# Tuning a minibinder against a STAS/SEC14 domain-containing protein

The target is a STAS/SEC14 domain-containing protein from a BD1-7 clade bacterium.

Target sequence: MIRLLPESHDDILMVQASHKLTATDYKETFEPALQSRINEYGHIDLMFSFTDDFDGFELGAMWEDAKFGLSHRHNFHKIALVGLPNSMRWLTKAGTSMLDFEVKNFEIGQEKEAESWLTVH

Starting binder: SEEDRIKKRLIKLVMKAVEEVFAEHPDIDLDDDDALLKLYLKVVKRIEKKVAKKPKKVRKVFKKHRLAFLMFAAYYLVELVEKRKAEKANQ

Backbone model:
């Protein structure tokens, strides 16, 4: 499940993933919100938060993430990951070298720090 | 560390699985999202099949980081799809 957070503003989209993140969550909720901001501002910054009950990605969700991220890699500037499972964090460095945008990990409770980092250009 | 060496071996295994499955479908419609999703699911099965033949230490590292390896596979497959599109545009 994914939720668009009301704290989102301007070219900064803030979302929260809980339980299982599905292909439907990506296609019907996340990607339209991303595309709308890209269309309006030409670029986007993202805060992607994970709850403590986050249970991983559906395979279809991983595919949607890879397609959208790569096809729009020039539209992303910064992505803050808040509470990403530790087992995945080593991949963010590898992913950064493949993509044209910055990715940084934050712990649950560091949302203010993450928002601050997203606004530095 | 030993885990980091195993991760590097697993990255190569994942890349090989993606390359094999993609090469097996030279005529796949690169603009058909459903076909490409099915191809990715074949990649996942190929990865798990290759990992199942590995020593217990390797299988444990894969299980611990399964989501990361499968997400890397998705990114690598998309990269190969875009490369093939570019190659066809130059023919």
């Amino acid at each position: 499940m994914i939720r668009l957070l009301p704290e989102s503003h301007d070219d900064i989209l803030m979302v929260q993933a809980s339980h299982k993140l599905t292909a439907t969550d990506y296609k019907e909720t996340f990607e339209p919100a991303l595309q709308s901001r890209i269309n309006e501002y030409g670029h986007i910054d993202l805060m992607f938060s994970f709850t403590d009950d986050f249970d991983g990605f559906e395979l279809g969700a991983m595919w949607e993430d890879a397609k959208f991220g790569l096809s729009h890699r020039h539209n992303f500037h910064k992505i803050a990951l808040v509470g990403l499972p530790n087992s995945m964090r080593w991949l963010t460095k590898a992913g950064t070298s493949m993509l044209d945008f910055e990715v940084k990990n934050f712990e649950i409770g560091q949302e203010k720090e993450a928002e601050s980092w997203l606004t530095v250009h | 560390s030993e885990e980091d060496r195993i991760k590097k071996r697993l990255i190569k295994l994942v890349m090989k699985a993606v390359e094999e499955v993609f090469a097996e479908h030279p005529d796949i419609d690169l603009d058909d999202d459903d076909a490409l999703l099915k191809l990715y699911l074949k990649v996942v099965k190929r990865i798990e099949k290759k990992v199942a033949k590995k020593p217990k230490k390797v299988r444990k590292v894969f299980k611990k980081h399964r989501l990361a390896f499968l997400m890397f596979a998705a990114y690598y497959l998309v990269e190969l799809v875009e490369k093939r599109k570019a190659e066809k545009a130059n023919q």

Every structure and outcome here is a computational prediction, and none has been tested in the lab.

## Step 1: L36→R/L37→F/H65→Y

Problem: The starting binder has no reliable pose, so L36 and L37 in its second helix and H65 in its third have no known partners. Does L36→R/L37→F/H65→Y improve predicted binding?

Solution: Yes, greatly, and this variant becomes the baseline. R36 rests against target W63, F37 covers target L59, G60 and W63, and Y65 meets target S87 and W90. The aromatic rings plausibly anchor the binder on separate hydrophobic patches, though this step alone cannot divide the credit among the substitutions.

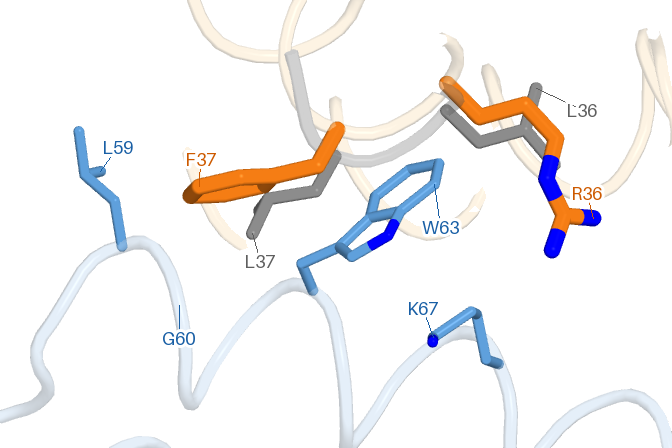
L37→F and L36→R beside target L59, G60, W63 and K67, with old side chains in gray, new ones in orange and target residues in blue. Each close-up shows one of several predicted models, with close polar atoms joined by dashes; the text follows the consensus of the predictions, so the two can differ.

## Step 2: K7→I

Problem: K7, in the binder's first helix, lies against target W90. Is the K7→I variant predicted to be a stronger binder?

Solution: No, it is predicted to be far weaker, and K7 stays. The model can no longer place the binder with confidence. Lysine's long, flexible chain can lie along a tryptophan ring while keeping its charge in water, which short, branched isoleucine may be unable to imitate.

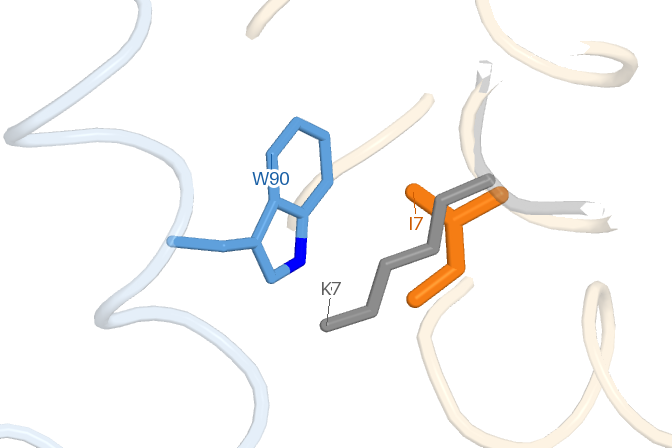
K7→I with target W90.

## Step 3: F37→K

Problem: Binder F37 covers target L59, G60 and W63. Should F37→K go into the affinity-maturation round?

Solution: No; it seems to undermine binding in the model. K37 still reaches W63 but gives up L59 and G60, and it sits near the target's positively charged K27. Binder A74 also loses touch with W63. Poorer hydrophobic coverage and charge repulsion probably both contribute, so F37 is kept.

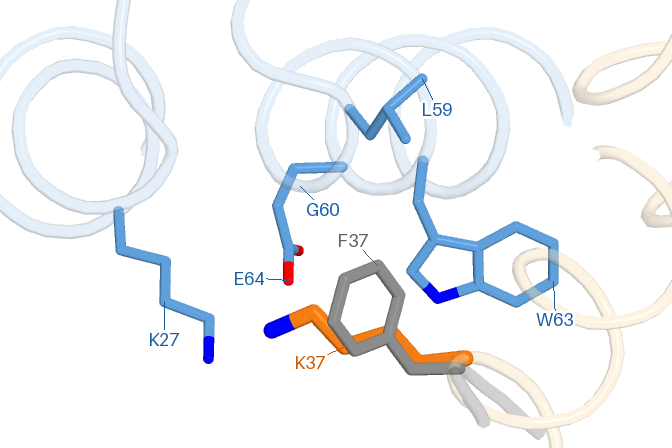
F37→K with target K27, L59, G60, W63 and E64.

## Step 4: R36→L

Problem: Binder R36 leans on target W63, close to the like charge of target K67. Would R36→L, restoring the original residue, make a stronger or a weaker candidate?

Solution: Much weaker, the prediction suggests, so R36 remains. Leucine still touches W63, and binder F72 picks up target M98. However, binder D33 loses its hydrogen bond to W63, and binder M71 leaves target D65. Arginine may organize this part of the interface in a way that outweighs the nearby positive charge.

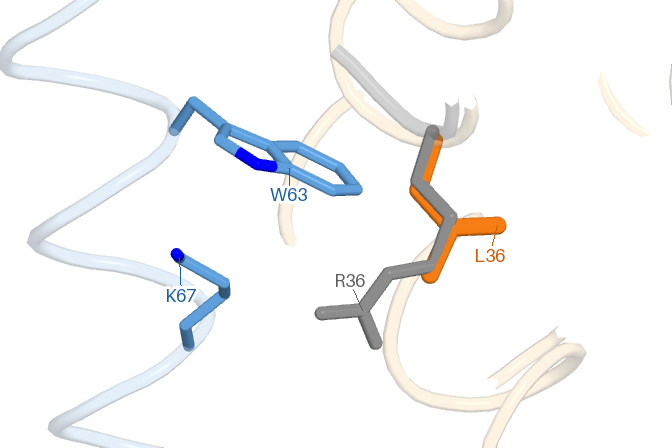
R36→L with target W63 and K67.

## Step 5: K7→I/R36→L/L67→D

Problem: Binder K7 touches target W90, R36 touches target W63, and L67, in the third helix, touches target M62 and M88. Does K7→I/R36→L/L67→D leave predicted binding intact?

Solution: No, it badly impairs predicted binding, and the baseline holds. The binder adopts a different pose, with I7 on target W63 and L36 on target W90. D67 forms a salt bridge with target R73 and touches target M98. K7→I and R36→L each did harm alone, so this result says little about L67→D.

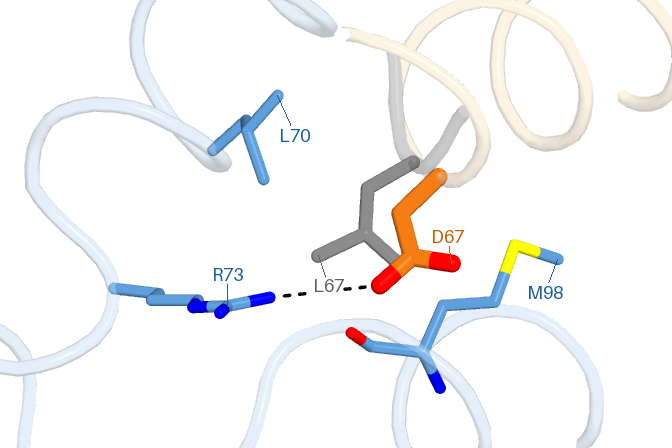
L67→D with target L70, R73 and M98, the old binder laid onto the new pose.

## Step 6: E79→I

Problem: E79, in the binder's third helix, only grazes target L70. Is E79→I an improvement over the baseline for predicted binding?

Solution: Yes, an improvement, and it joins the baseline. I79 settles against L70. A charged carboxylate is a poor partner for leucine, whereas isoleucine likely extends the hydrophobic interface along this helix.

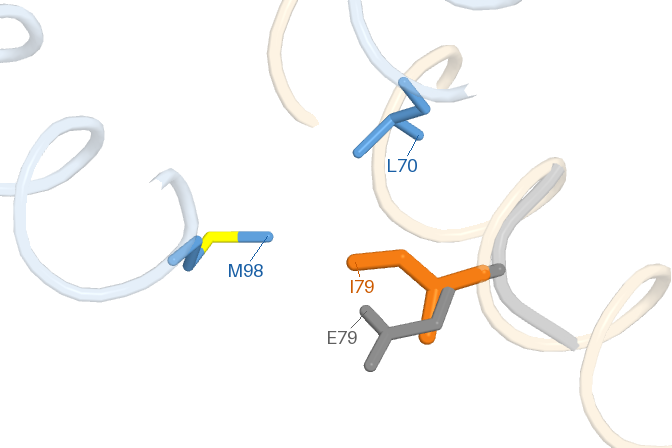
E79→I with target L70 and M98.

## Step 7: A74→L

Problem: A74, also in the binder's third helix, sits against target W63. Does the A74→L variant bind more strongly in the model?

Solution: No, its predicted binding is far weaker, so A74 stays. No dependable pose emerges. Alanine's methyl group already reaches the tryptophan, and a larger side chain probably keeps the helix from approaching closely enough.

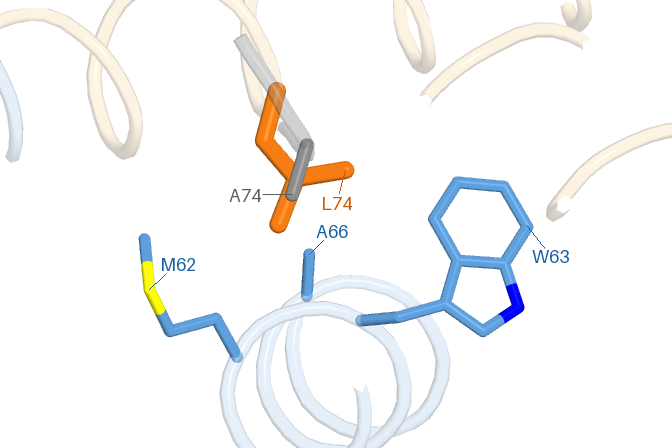
A74→L with target M62, W63 and A66.

## Step 8: Y75→P

Problem: Binder Y75 hydrogen-bonds to both the backbone and side chain of target D65, and nestles among target D65, A66, L70 and L99. Does Y75→P belong in the affinity-maturation round?

Solution: No; it is predicted to undermine binding severely and is dropped. P75 retains only A66. Binder M71 trades target D65 for M88, and binder V78 loses target K67. Proline offers neither the aromatic ring nor the hydroxyl, and it may also distort the helix.

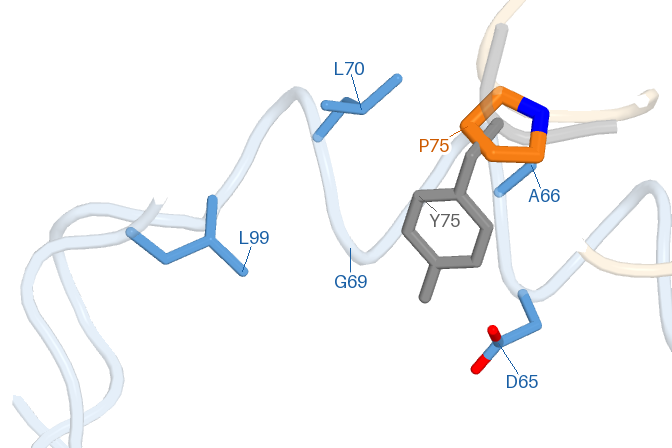
Y75→P with target D65, A66, G69, L70 and L99.

## Step 9: M71→F/Y75→F/E82→L

Problem: In the binder's third helix, M71 touches target F57, M62 and D65, Y75 hydrogen-bonds to D65, and E82 has no consistent partner. Would M71→F/Y75→F/E82→L be a stronger or a weaker candidate?

Solution: Far weaker, it seems from the prediction, and none of these is kept. F71 adds target M88 and L91, while L82 still finds no partner. F75 keeps target A66 and L70 but loses L99 and the hydrogen bonds to D65, and binder Y65 slips off target W90. The missing hydroxyl is a reasonable suspect, although crowding by F71 could also be responsible.

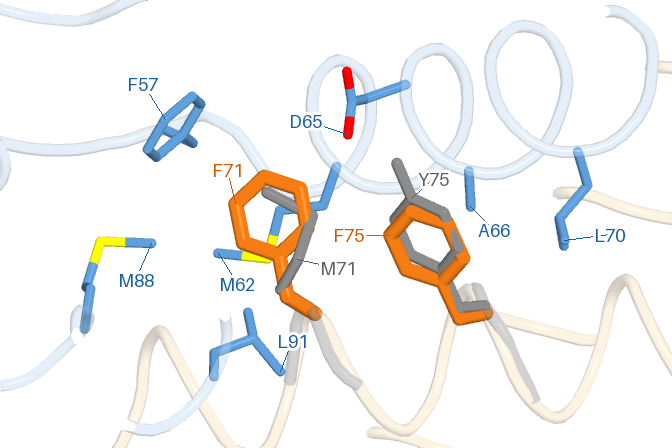
M71→F and Y75→F with target F57, M62, D65, A66, L70, M88 and L91.

## Step 10: L67→D

Problem: Binder L67 lies against target M62 and M88. Made on its own, does L67→D leave predicted binding intact?

Solution: Yes, and it improves predicted binding, so D67 enters the baseline. Aspartate keeps both methionine contacts and adds a hydrogen bond to the backbone of target F57, in a loop. A loop can expose backbone groups that leucine cannot satisfy, which likely explains the gain. In step 5, the accompanying substitutions apparently masked this benefit.

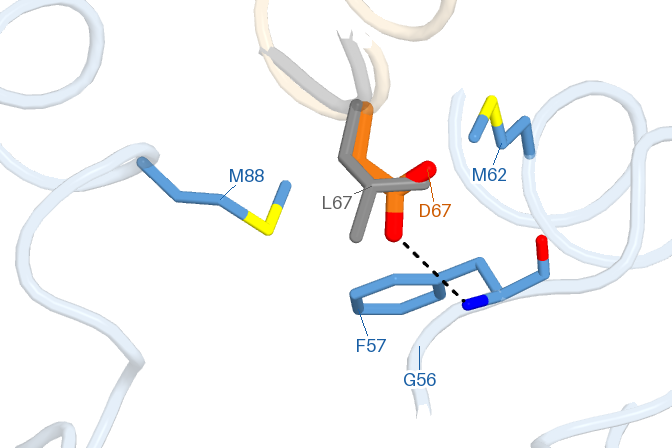
L67→D with target G56, F57, M62 and M88.

## Step 11: A68→I

Problem: A68, in the binder's third helix, touches target L91. Does A68→I improve on the baseline's predicted binding?

Solution: No, it is a large step backward, and A68 is retained. I68 touches target M88 and W90 as well as L91, and binder L70 gains target L59. The added contacts do not explain the decline, but the branched side chain may be too bulky for a snug site.

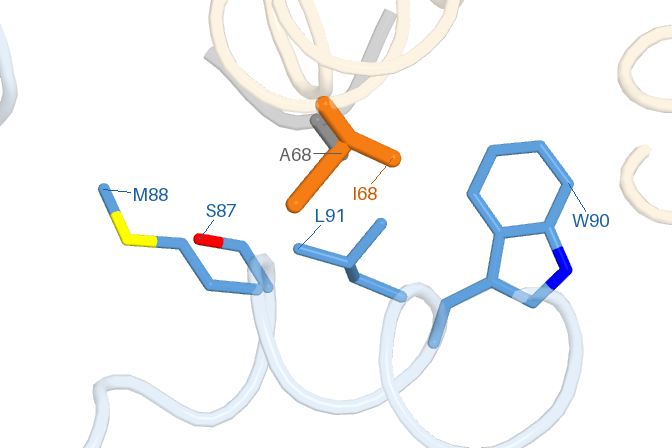
A68→I with target S87, M88, W90 and L91.

## Step 12: A23→E

Problem: A23, in the binder's first helix, makes no lasting contact with the target. Is the A23→E variant expected to bind more strongly?

Solution: No, it is expected to bind about as well, and the baseline is unchanged. E23 has no regular partner either. Both residues suit a helix, and the new charge is presumably too far from the target to matter.

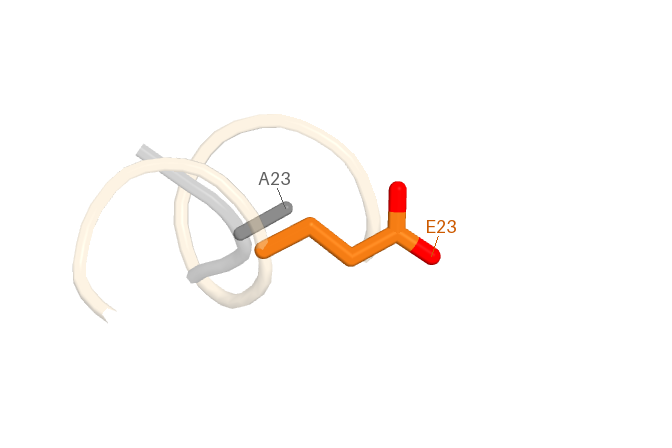
A23→E, with no target residue close enough to be drawn.

## Step 13: A74→W

Problem: Binder A74 presents its methyl group to target W63. Should A74→W go forward into affinity maturation?

Solution: No; the model suggests it seriously undermines binding, so it is left out. As with leucine, the binder has no credible pose. Aromatic rings can stack favorably, but there appears to be no room for one here.

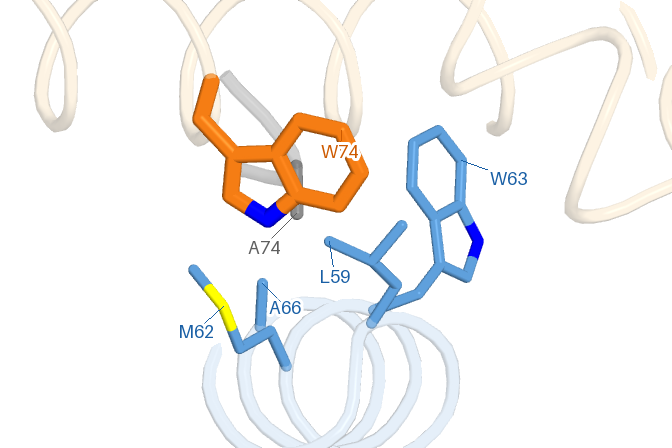
A74→W with target L59, M62, W63 and A66.

## Step 14: A68→K

Problem: Binder A68 rests on target L91. Would A68→K make a stronger or a weaker candidate for binding?

Solution: Much weaker, as modelled, so alanine stays. K68 hydrogen-bonds to the backbone of target M88 and touches M88, W90 and L91. Binder F72 and I79 gain target M98, and binder Y75 gains target L99. Since hydrophobic isoleucine and charged lysine both add contacts yet fare poorly, size is the likeliest shared problem.

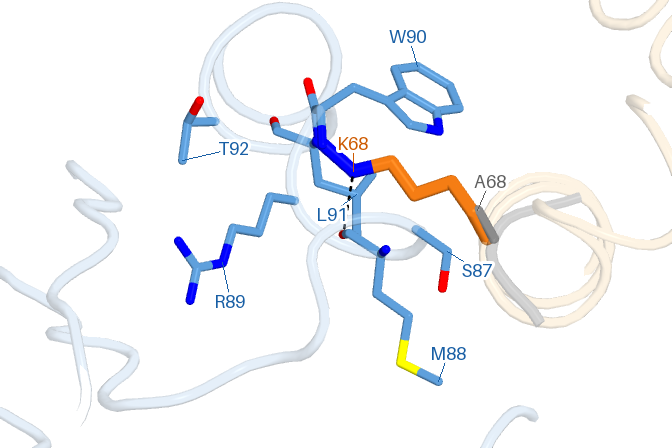
A68→K with target S87, M88, R89, W90, L91 and T92.

## Step 15: K7→N/F37→H/A74→G

Problem: Binder K7 meets target W90, F37 spans target L59, G60 and W63, and A74 abuts W63. Does predicted binding survive K7→N/F37→H/A74→G?

Solution: No, it is heavily impaired, and the baseline stands. N7 has no stable contact, H37 keeps only W63, and G74 merely brushes target W63 and A66. Packing thins at every substituted site, so the loss cannot be pinned on any one of them.

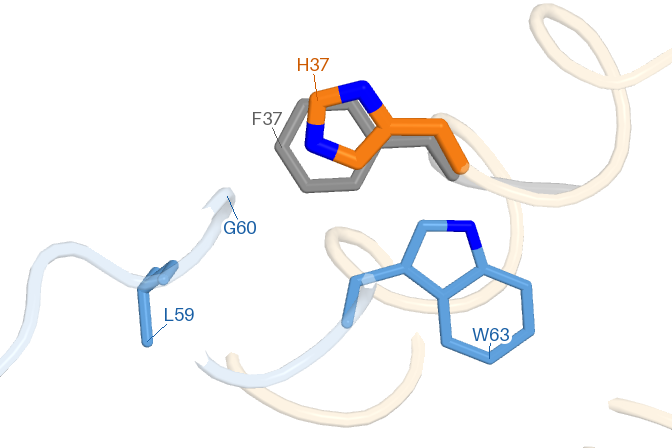
F37→H with target L59, G60 and W63.

## Step 16: L70→V

Problem: The binder's L70, in its third helix, touches target M62. Is L70→V an improvement for predicted binding?

Solution: No, it is on par, and the baseline keeps leucine. V70 maintains the contact with M62, suggesting that a somewhat smaller hydrophobic side chain is enough here.

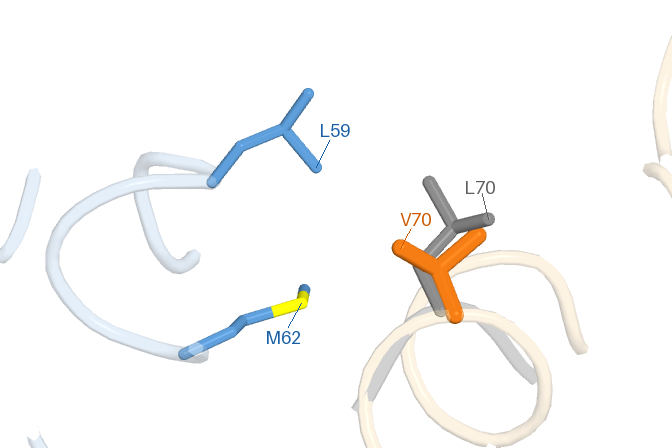
Binder L70→V with target L59 and M62.

## Step 17: F72→Y

Problem: F72, in the binder's third helix, makes only glancing contact with target L91. Is the F72→Y variant a stronger binder in the prediction?

Solution: No, it is predicted to bind about as well and is not adopted. Y72 packs against target L91 and M98, while binder Y75 gains target L99 and I79 gains M98. These extra contacts bring no evident benefit, perhaps because they lie at the rim of the interface.

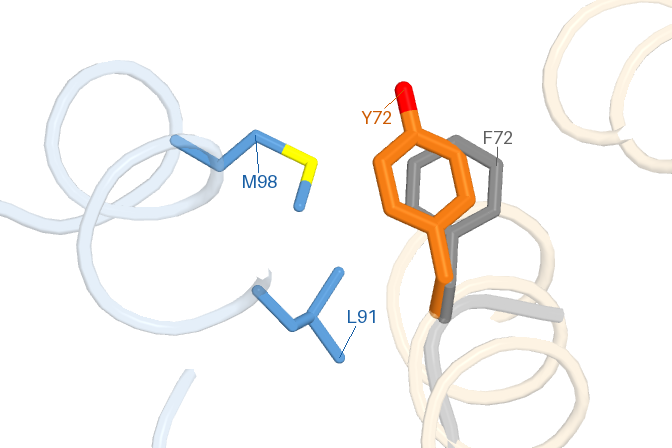
F72→Y with target L91 and M98.

## Step 18: Y65→L

Problem: Binder Y65 lies against target S87 and W90. Should Y65→L go into the affinity-maturation round?

Solution: It is optional; predicted binding seems unaffected, and the baseline keeps Y65. Leucine reaches the same partners, so this site appears to need hydrophobic bulk more than a ring or a hydroxyl.

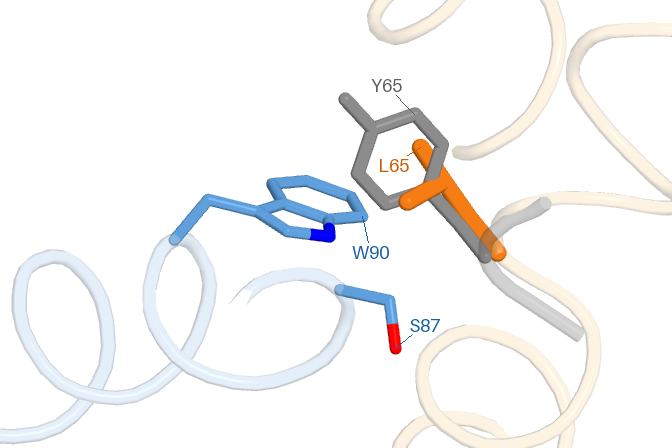
Y65→L with target S87 and W90.

## Step 19: A74→K

Problem: Binder A74 fits against target W63. Would the A74→K variant be a stronger or a weaker candidate?

Solution: Far weaker, by the prediction, and it is set aside. Again the model finds no trustworthy pose. Aliphatic, aromatic and charged replacements all have this effect, which points to lack of space.

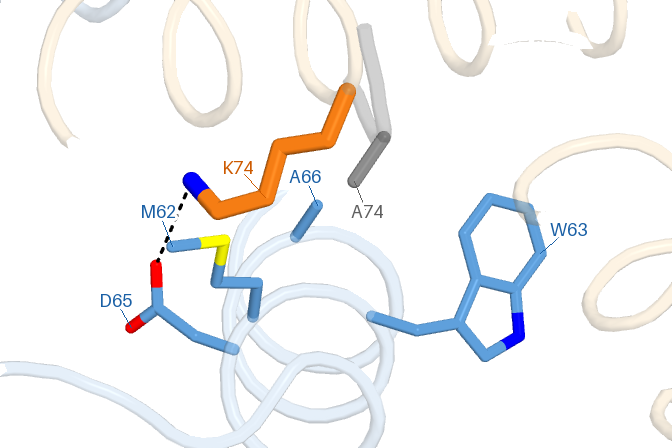
A74→K with target M62, W63, D65 and A66.

## The resulting design

The best design is the baseline from step 10, carrying L36→R/L37→F/H65→Y/L67→D/E79→I. It has a confidently modelled interface, and its predicted binding is far better than the starting binder's.

Final binder: SEEDRIKKRLIKLVMKAVEEVFAEHPDIDLDDDDARFKLYLKVVKRIEKKVAKKPKKVRKVFKKYRDAFLMFAAYYLVILVEKRKAEKANQ

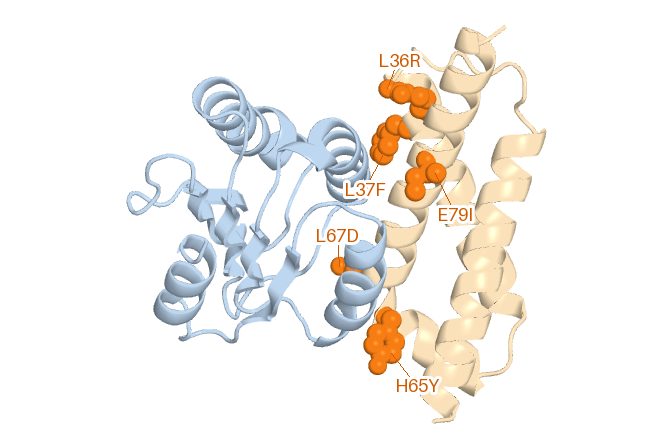
The whole final complex, with the target in pale blue, the binder in pale orange and side chains that differ from the start as orange spheres.

## What this target wants

The predictions favor a binder that surrounds target W63 and covers neighboring L59. Binder R36 and F37 matter here, joined by Y40, A74, L77 and V78, while D33 hydrogen-bonds to W63 and forms a salt bridge with target K67. Around target W90, they favor keeping the binder's long K7 and a sizable hydrophobic residue, tyrosine or leucine, at 65.

Along the binder's third helix, the predictions favor aspartate at 67 for the target's F57 backbone, tyrosine at 75 for target D65, and isoleucine at 79 for target L70. Binder position 70 accepts leucine or valine, and 72 accepts phenylalanine or tyrosine.

They disfavor enlarging the alanines at binder positions 68 and 74, placing lysine at 37 or proline at 75, and swapping K7 for isoleucine or R36 for leucine. On this modelled surface, close fit and well-placed hydrogen bonds appear to matter more than simply adding contacts.